# Nanobody design against a Geomicrobium amidase

The target is N-acetylmuramoyl-L-alanine amidase from Geomicrobium sp. JCM 19055, possibly a single domain of it.

Target sequence: MERGGANVIMTRSNDTFIELVERARIANRANADLFISVHANAFPAASARGAETFYHPNDGPDSRRLATALQNRLVRDTGMNHRRVDPANFSVLRNTNMTASLIELGFVTNAGDASIMRQPGYPARAGEALYQGVLDFYR

Starting nanobody, numbered sequentially like the target: QVQLVESGGGLVQAGGSLRLSCAASGSIYSILYMGWYRQAPGKQRELVAAISSDGSTYYADSVKGRFTLSRDNAKNTVYLQMNSLKPEDTAVYYCNVYQPDEYWGQGTQVTVSS

Here is the predicted structure of the unmutated complex.
Amino acid sequence: MERGGANVIMTRSNDTFIELVERARIANRANADLFISVHANAFPAASARGAETFYHPNDGPDSRRLATALQNRLVRDTGMNHRRVDPANFSVLRNTNMTASLIELGFVTNAGDASIMRQPGYPARAGEALYQGVLDFYR
Amino acid sequence: QVQLVESGGGLVQAGGSLRLSCAASGSIYSILYMGWYRQAPGKQRELVAAISSDGSTYYADSVKGRFTLSRDNAKNTVYLQMNSLKPEDTAVYYCNVYQPDEYWGQGTQVTVSS
Repeated sequence: MERGGANVIMTRSNDTFIELVERARIANRANADLFISVHANAFPAASARGAETFYHPNDGPDSRRLATALQNRLVRDTGMNHRRVDPANFSVLRNTNMTASLIELGFVTNAGDASIMRQPGYPARAGEALYQGVLDFYR
Repeated sequence: QVQLVESGGGLVQAGGSLRLSCAASGSIYSILYMGWYRQAPGKQRELVAAISSDGSTYYADSVKGRFTLSRDNAKNTVYLQMNSLKPEDTAVYYCNVYQPDEYWGQGTQVTVSS
């Protein structure tokens, strides 16, 4: 809903749920090989920072491997701090039936992360990093 | 499928202290943050304090310096130490866990008498 969906954590329960379920339905109908959801994070304490990538705890090991590959490239190629790669029960991950990952690019509420994400060319660098992460996953 | 068990509320005189605890159990994955909200009669629920997975903490201006939030990751438990309590701190305090489904405790009453 908001910038990458992450900014709706406290106020977005209904809207976020509908949007994420619909994204999962679209990917399932398309019979996609991989599903990757991209978001930006937020937290009231401005010190929270870094990129984090999630997979669903009930998925097979390929989802963790995809999340790891995406995270590694994002951190390396954008300069974003590494925060975590972990399981999480996001509805969009729960409702997809293929290998899936969700990426929080960084915290819009952290000055350092926000500065990186505002750089000219950041969307292209982040997109290329994620693409290279997918290539790494398939090697 | 996450259950939150709150404890530690009660009645206390102004200037006193209470410690609230909230233990999360059930289907625990990566908890993104835990925290406390409060709601006084006739008012909206407000965020009091929250702690993220990396230990970053937030405090509302009205409680800074008096309240301290801490977390025991091994027990999936968060504590709110409330010192120098004031009558305006009187409220029902709710534990909140975001994972990313949002879970709430039943609420515990804190009453500060003058």

All structures and binding effects described here are computed predictions, not laboratory measurements.

## CDR3 and CDR1 along the target's P87 to F90 stretch

Candidate 1 makes two CDR3 mutations, P to G at position 100 and D to Y at position 101. The proline rests against the target's N89 and F90, and the aspartate forms a salt bridge with its R94. The candidate is predicted to bind more tightly and becomes the running best. Both new residues only graze the target, but the binder's Q99 gains a backbone hydrogen bond to target N89, while binder Y29 and L47 reach target P87 and P44, respectively. The loop may simply settle better.

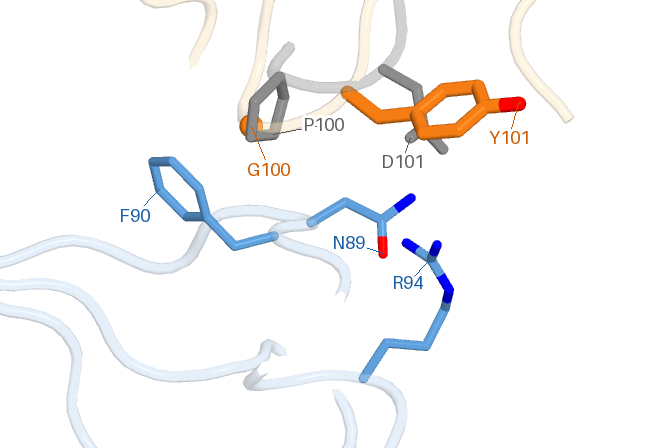
P to G at position 100 and D to Y at position 101 near target N89, F90 and R94, with old side chains gray, new ones orange and target residues blue. In every panel, a dashed line is a polar contact in that particular model; some don't hold up in repeat predictions, and the text doesn't count them.

Candidate 2 changes CDR1, with Y to V at position 29 and S to Y at position 30. The tyrosine lies against target P57, P87 and N89; the serine touches target D86 and hydrogen-bonds to the P87 backbone. The modelled interaction gets much weaker. No reliable pose emerges, so the mutations cannot be judged separately.

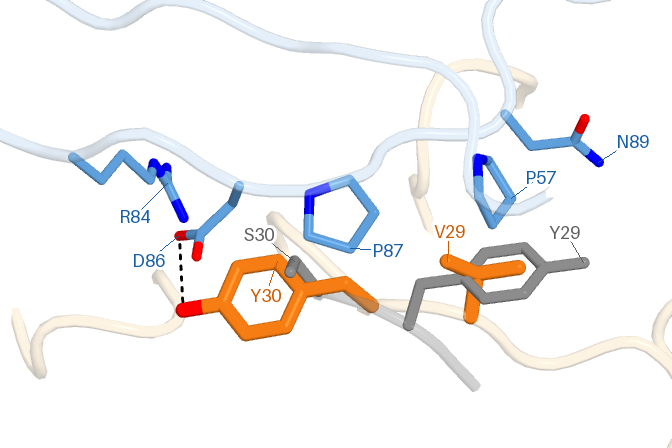
Y to V at position 29 and S to Y at position 30, with target P57, D86 and P87.

Candidate 3 has only Y to L at position 29, replacing the ring that meets target P57, P87 and N89. It is expected to be a far weaker binder. Its placement is uncertain, which leaves no contacts to explain why this design tolerates the leucine so poorly.

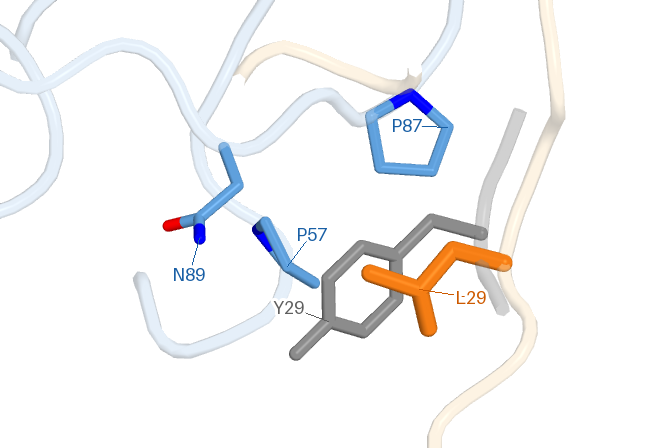
Y to L at position 29, laid onto the earlier pose beside target P57, P87 and N89.

Candidate 4 combines Q to H at position 99 with G to R at position 100. The glutamine bonds backbone to backbone with target N89, and the glycine skims N89, F90 and S91. This pair is computed to be strongly unfavorable. The pose is unresolved, though an arginine could plausibly crowd the loop where glycine fits.

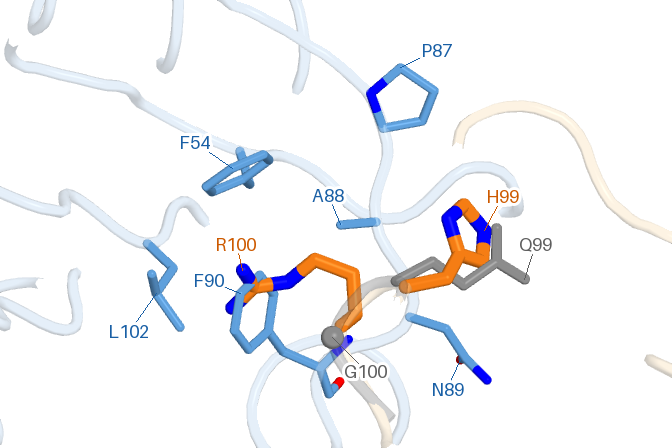
Q to H at position 99 and G to R at position 100, overlaid on the earlier pose near target N89 and F90.

Candidate 5 tries Y to F at position 29, removing just the hydroxyl from the residue facing target P57, P87 and N89. Binding is predicted to be much weaker. There is no dependable pose, and since the tyrosine shows no hydrogen bond to the target, its contacts do not explain the loss.

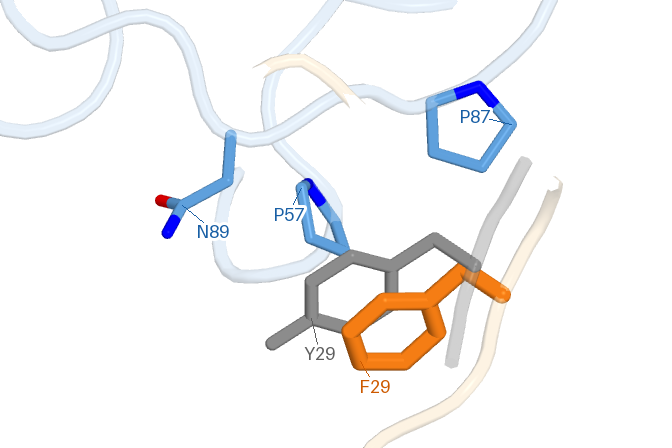
Y to F at position 29, superimposed on the earlier pose with target P57, P87 and N89.

Candidate 6 pairs Y to S at position 29 with G to D at position 100. The tyrosine covers target P57, P87 and N89, while the glycine lightly brushes N89, F90 and S91. The modelled interaction weakens sharply, and the binder finds no convincing placement. Lost nonpolar surface or a charge beside target F90 could be responsible.

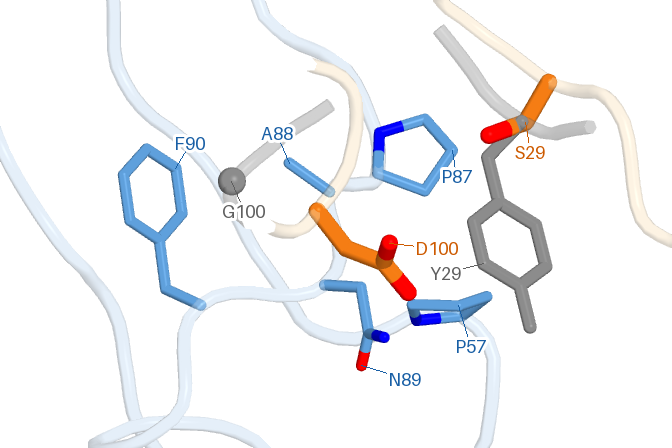
Y to S at position 29 and G to D at position 100, laid onto the earlier pose near target P57, P87, N89 and F90.

## CDR2 and its neighboring loops around target F43 and R83

Candidate 7 makes S to D at position 56, G to P at position 100 and Y to D at position 101. The serine touches target F43 and A48 and hydrogen-bonds to S47 and the A48 backbone; the two CDR3 residues make little contact. The candidate is expected to be a stronger binder and takes over as the running best.

The binder's D56 keeps most of the serine's contacts and adds a salt bridge to target R83. CDR3 regains its proline packing and its bridge to target R94, but loses the backbone bond to N89. Because only D56 now differs from the starting sequence, it accounts for the predicted gain over the start, probably through charge pairing.

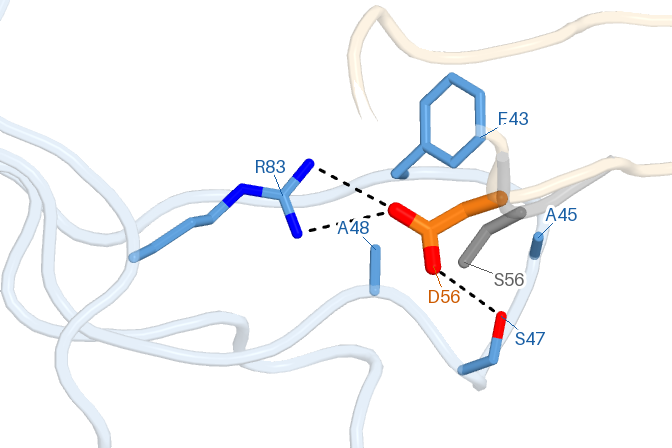
S to D at position 56, with target F43, S47, A48 and R83.

Candidate 8 carries Y to A at position 33, D to S at position 56 and D to G at position 101. The tyrosine contacts target F43 and hydrogen-bonds to N41, and the aspartates pair with target R83 and R94, respectively. It is predicted to bind far more weakly. No trustworthy pose remains, perhaps because a ring and two charge pairs disappear together.

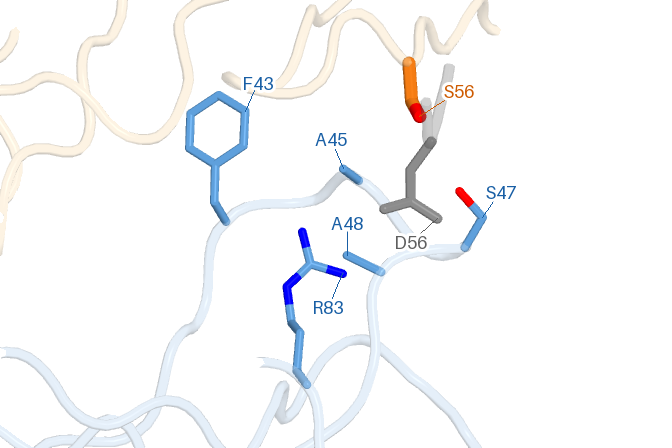
D to S at position 56, with target F43, S47, A48 and R83.

Candidate 9 introduces S to R at position 30, S to K at position 53 and D to E at position 54. The serines hydrogen-bond to the target's P87 backbone and R84, respectively, and the aspartate pairs with its R83. The set is computed to be highly unfavorable. Yet binder R30 forms a salt bridge to target D86, and binder E54 bridges both R83 and R84. Both serine hydrogen bonds are gone, and binder K53 brings positive charge near the target's arginines, which may outweigh the new bridges.

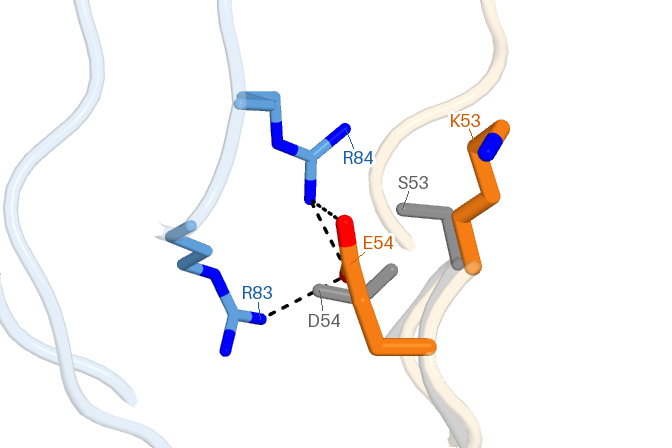
S to K at position 53 and D to E at position 54, beside target R83 and R84.

## The CDR3 turn beside target F90

Candidate 10 makes P to T at position 100, where the proline sits against target A88, N89 and F90. The modelled interaction becomes much weaker. Threonine keeps those contacts and even hydrogen-bonds to the N89 backbone, but the binder's D101 loses its bridge to target R94. That alone is an unlikely explanation, since candidate 1 also lacks the bridge. A branched side chain may suit this turn poorly.

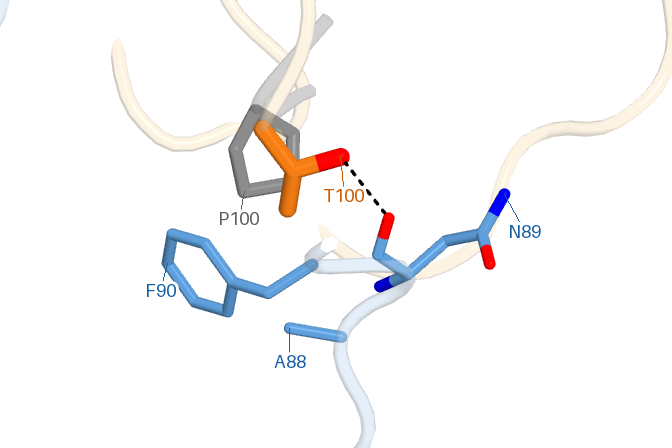
P to T at position 100, with target A88, N89 and F90.

Candidate 11 joins Y to P at position 33 with P to R at position 100. The tyrosine engages target N41 and F43, and the proline meets A88, N89 and F90. A weaker binder is expected. The new proline still touches target F43, and the arginine contacts F90 and pairs with target E104, but the pose shifts. CDR1 gains some contacts, while binder L32 leaves target F54, and binder S53 and D54 lose contacts with the target's arginines. The new bridge seemingly fails to repay those losses.

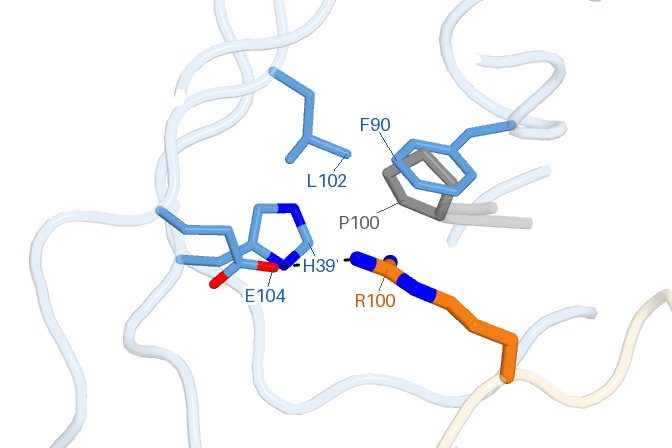
P to R at position 100, with the old binder laid onto the new pose near target F90 and E104.

Candidate 12 makes only P to G at position 100, removing the ring that lies against target A88, N89 and F90. It is predicted to bind more tightly and is the new running best. Glycine hardly contacts the target, and the bridge to target R94 is lost. However, binder Q99 recovers its backbone bond to target N89, binder Y29 reaches P87, and binder L32 reaches R84. As in candidate 1, glycine appears to let its neighbors fit better.

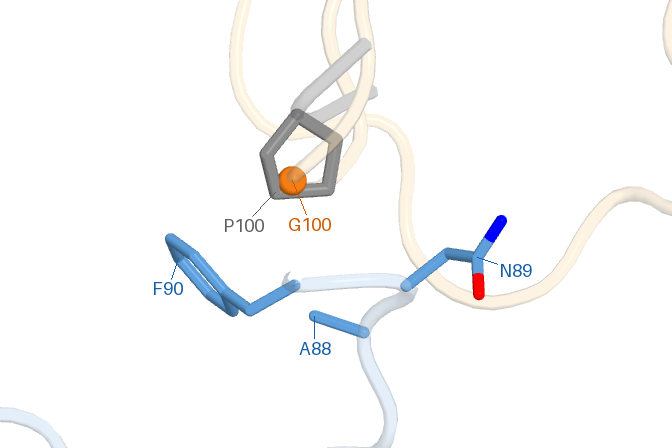
P to G at position 100, with target A88, N89 and F90.

## Side chains across the three loops

Candidate 13 has Y to I at position 29 and S to I at position 53. The tyrosine contacts target P57, P87 and N89, and the serine hydrogen-bonds to target R84. Predicted binding is essentially unchanged, so the running best stays. Binder I29 adds target A88 to its contacts, while I53 only grazes R84. Elsewhere, salt bridges form to target R84 and R94, but hydrogen bonds to P87 and N89 vanish. Gains and losses may cancel.

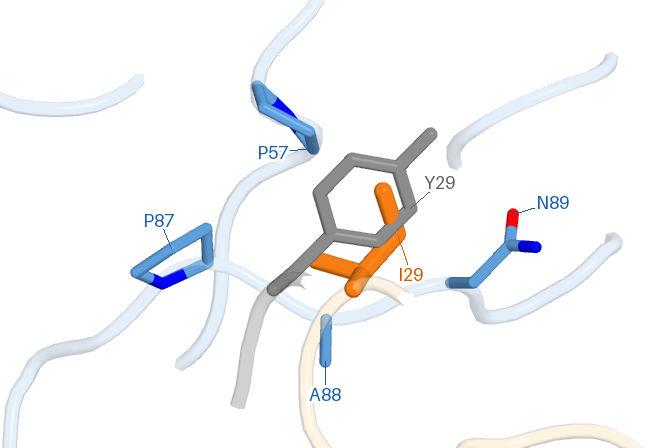
Y to I at position 29, with target P57, P87, A88 and N89.

Candidate 14 makes D to N at position 56, Y to E at position 98 and D to N at position 101. The first aspartate pairs with target R83, the tyrosine skims target F90, and the second aspartate hydrogen-bonds to target N89. The combination is computed to be unfavorable. Both asparagines preserve the hydrogen bonds, but the R83 bridge at position 56 is lost and binder E98 has no lasting contact. This fits a need for charge at 56, without isolating it.

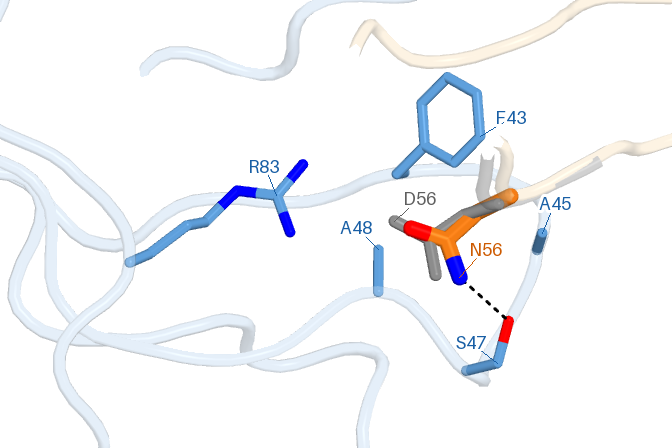
D to N at position 56, with target F43, S47, A48 and R83.

Candidate 15 makes A to P at position 50, where the alanine touches target F43. The modelled interaction stays about as strong, and the mutation is not kept. Proline retains F43 and also reaches target P44, apparently to little benefit.

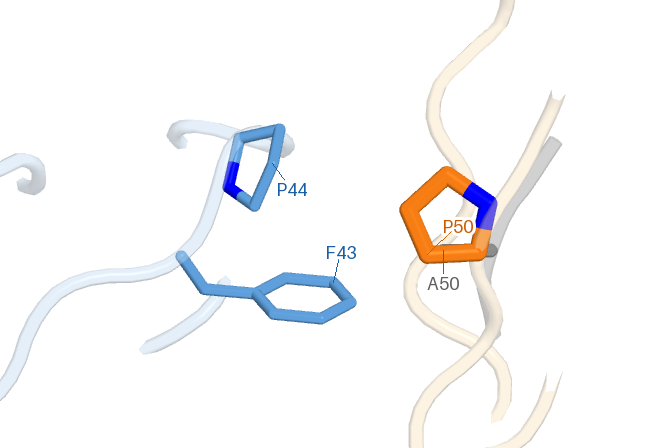
A to P at position 50, beside target F43 and P44.

Candidate 16 combines Y to L at position 29 with Y to H at position 33. The first tyrosine rests on target P57, P87 and N89; the second touches F43 and hydrogen-bonds to N41. It is expected to be a stronger binder and becomes the running best. Leucine extends its contacts to target H56 and A88, histidine keeps F43 but loses N41, and binder D101 regains target R94. Broader packing may help, but neither mutation is isolated. The same leucine fares badly in candidate 3, so its effect seems to depend on the residues at 33, 56 or 101.

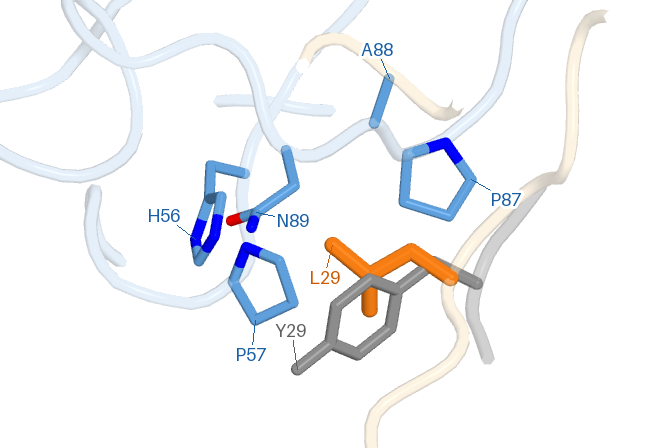
Y to L at position 29, with target H56, P57, P87, A88 and N89.

## What this target wants

Candidate 16 is the best design overall and is predicted, with a confident interface, to bind far more tightly than the start. It carries Y to L at position 29, Y to H at position 33, S to D at position 56 and P to G at position 100.

Final sequence: QVQLVESGGGLVQAGGSLRLSCAASGSILSILHMGWYRQAPGKQRELVAAISSDGDTYYADSVKGRFTLSRDNAKNTVYLQMNSLKPEDTAVYYCNVYQGDEYWGQGTQVTVSS

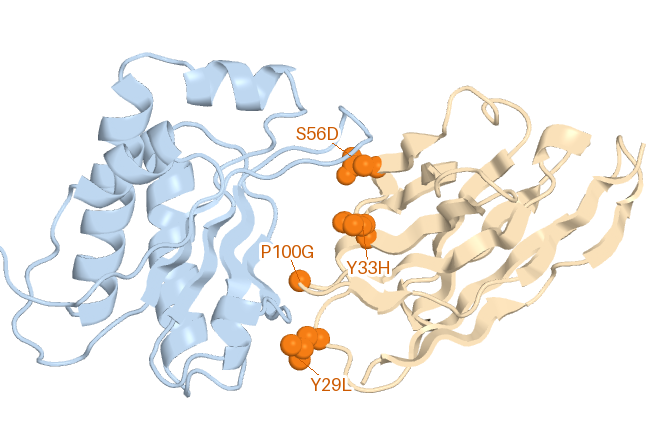
The whole final complex, with the target pale blue, the binder pale orange and side chains that differ from the start as orange spheres.

The predictions favor acidic residues at binder positions 54 and 56, facing target R83, and small hydrogen-bonding residues at 30 and 53, facing the target's P87 backbone and R84. Binder H33, A50 and S52 gather around target F43, L47 and Y58 meet target P44, and L32 supplies nonpolar contact with target F54 and F90. Position 29 suits a sizeable hydrophobic side chain against target P57 and P87, though the choice depends on the rest of the binder.

In CDR3, the predictions favor glycine at 100, which accompanies a backbone bond from binder Q99 to target N89. Aspartate at 101 can pair with target R94, but that bridge appears optional. They disfavor threonine at 100 and, on evidence from combined mutations only, charged residues at 100, long basic residues at 30 and 53, and loss of the charge at 56. Extra salt bridges are best avoided when they cost existing hydrogen bonds or displace the pose.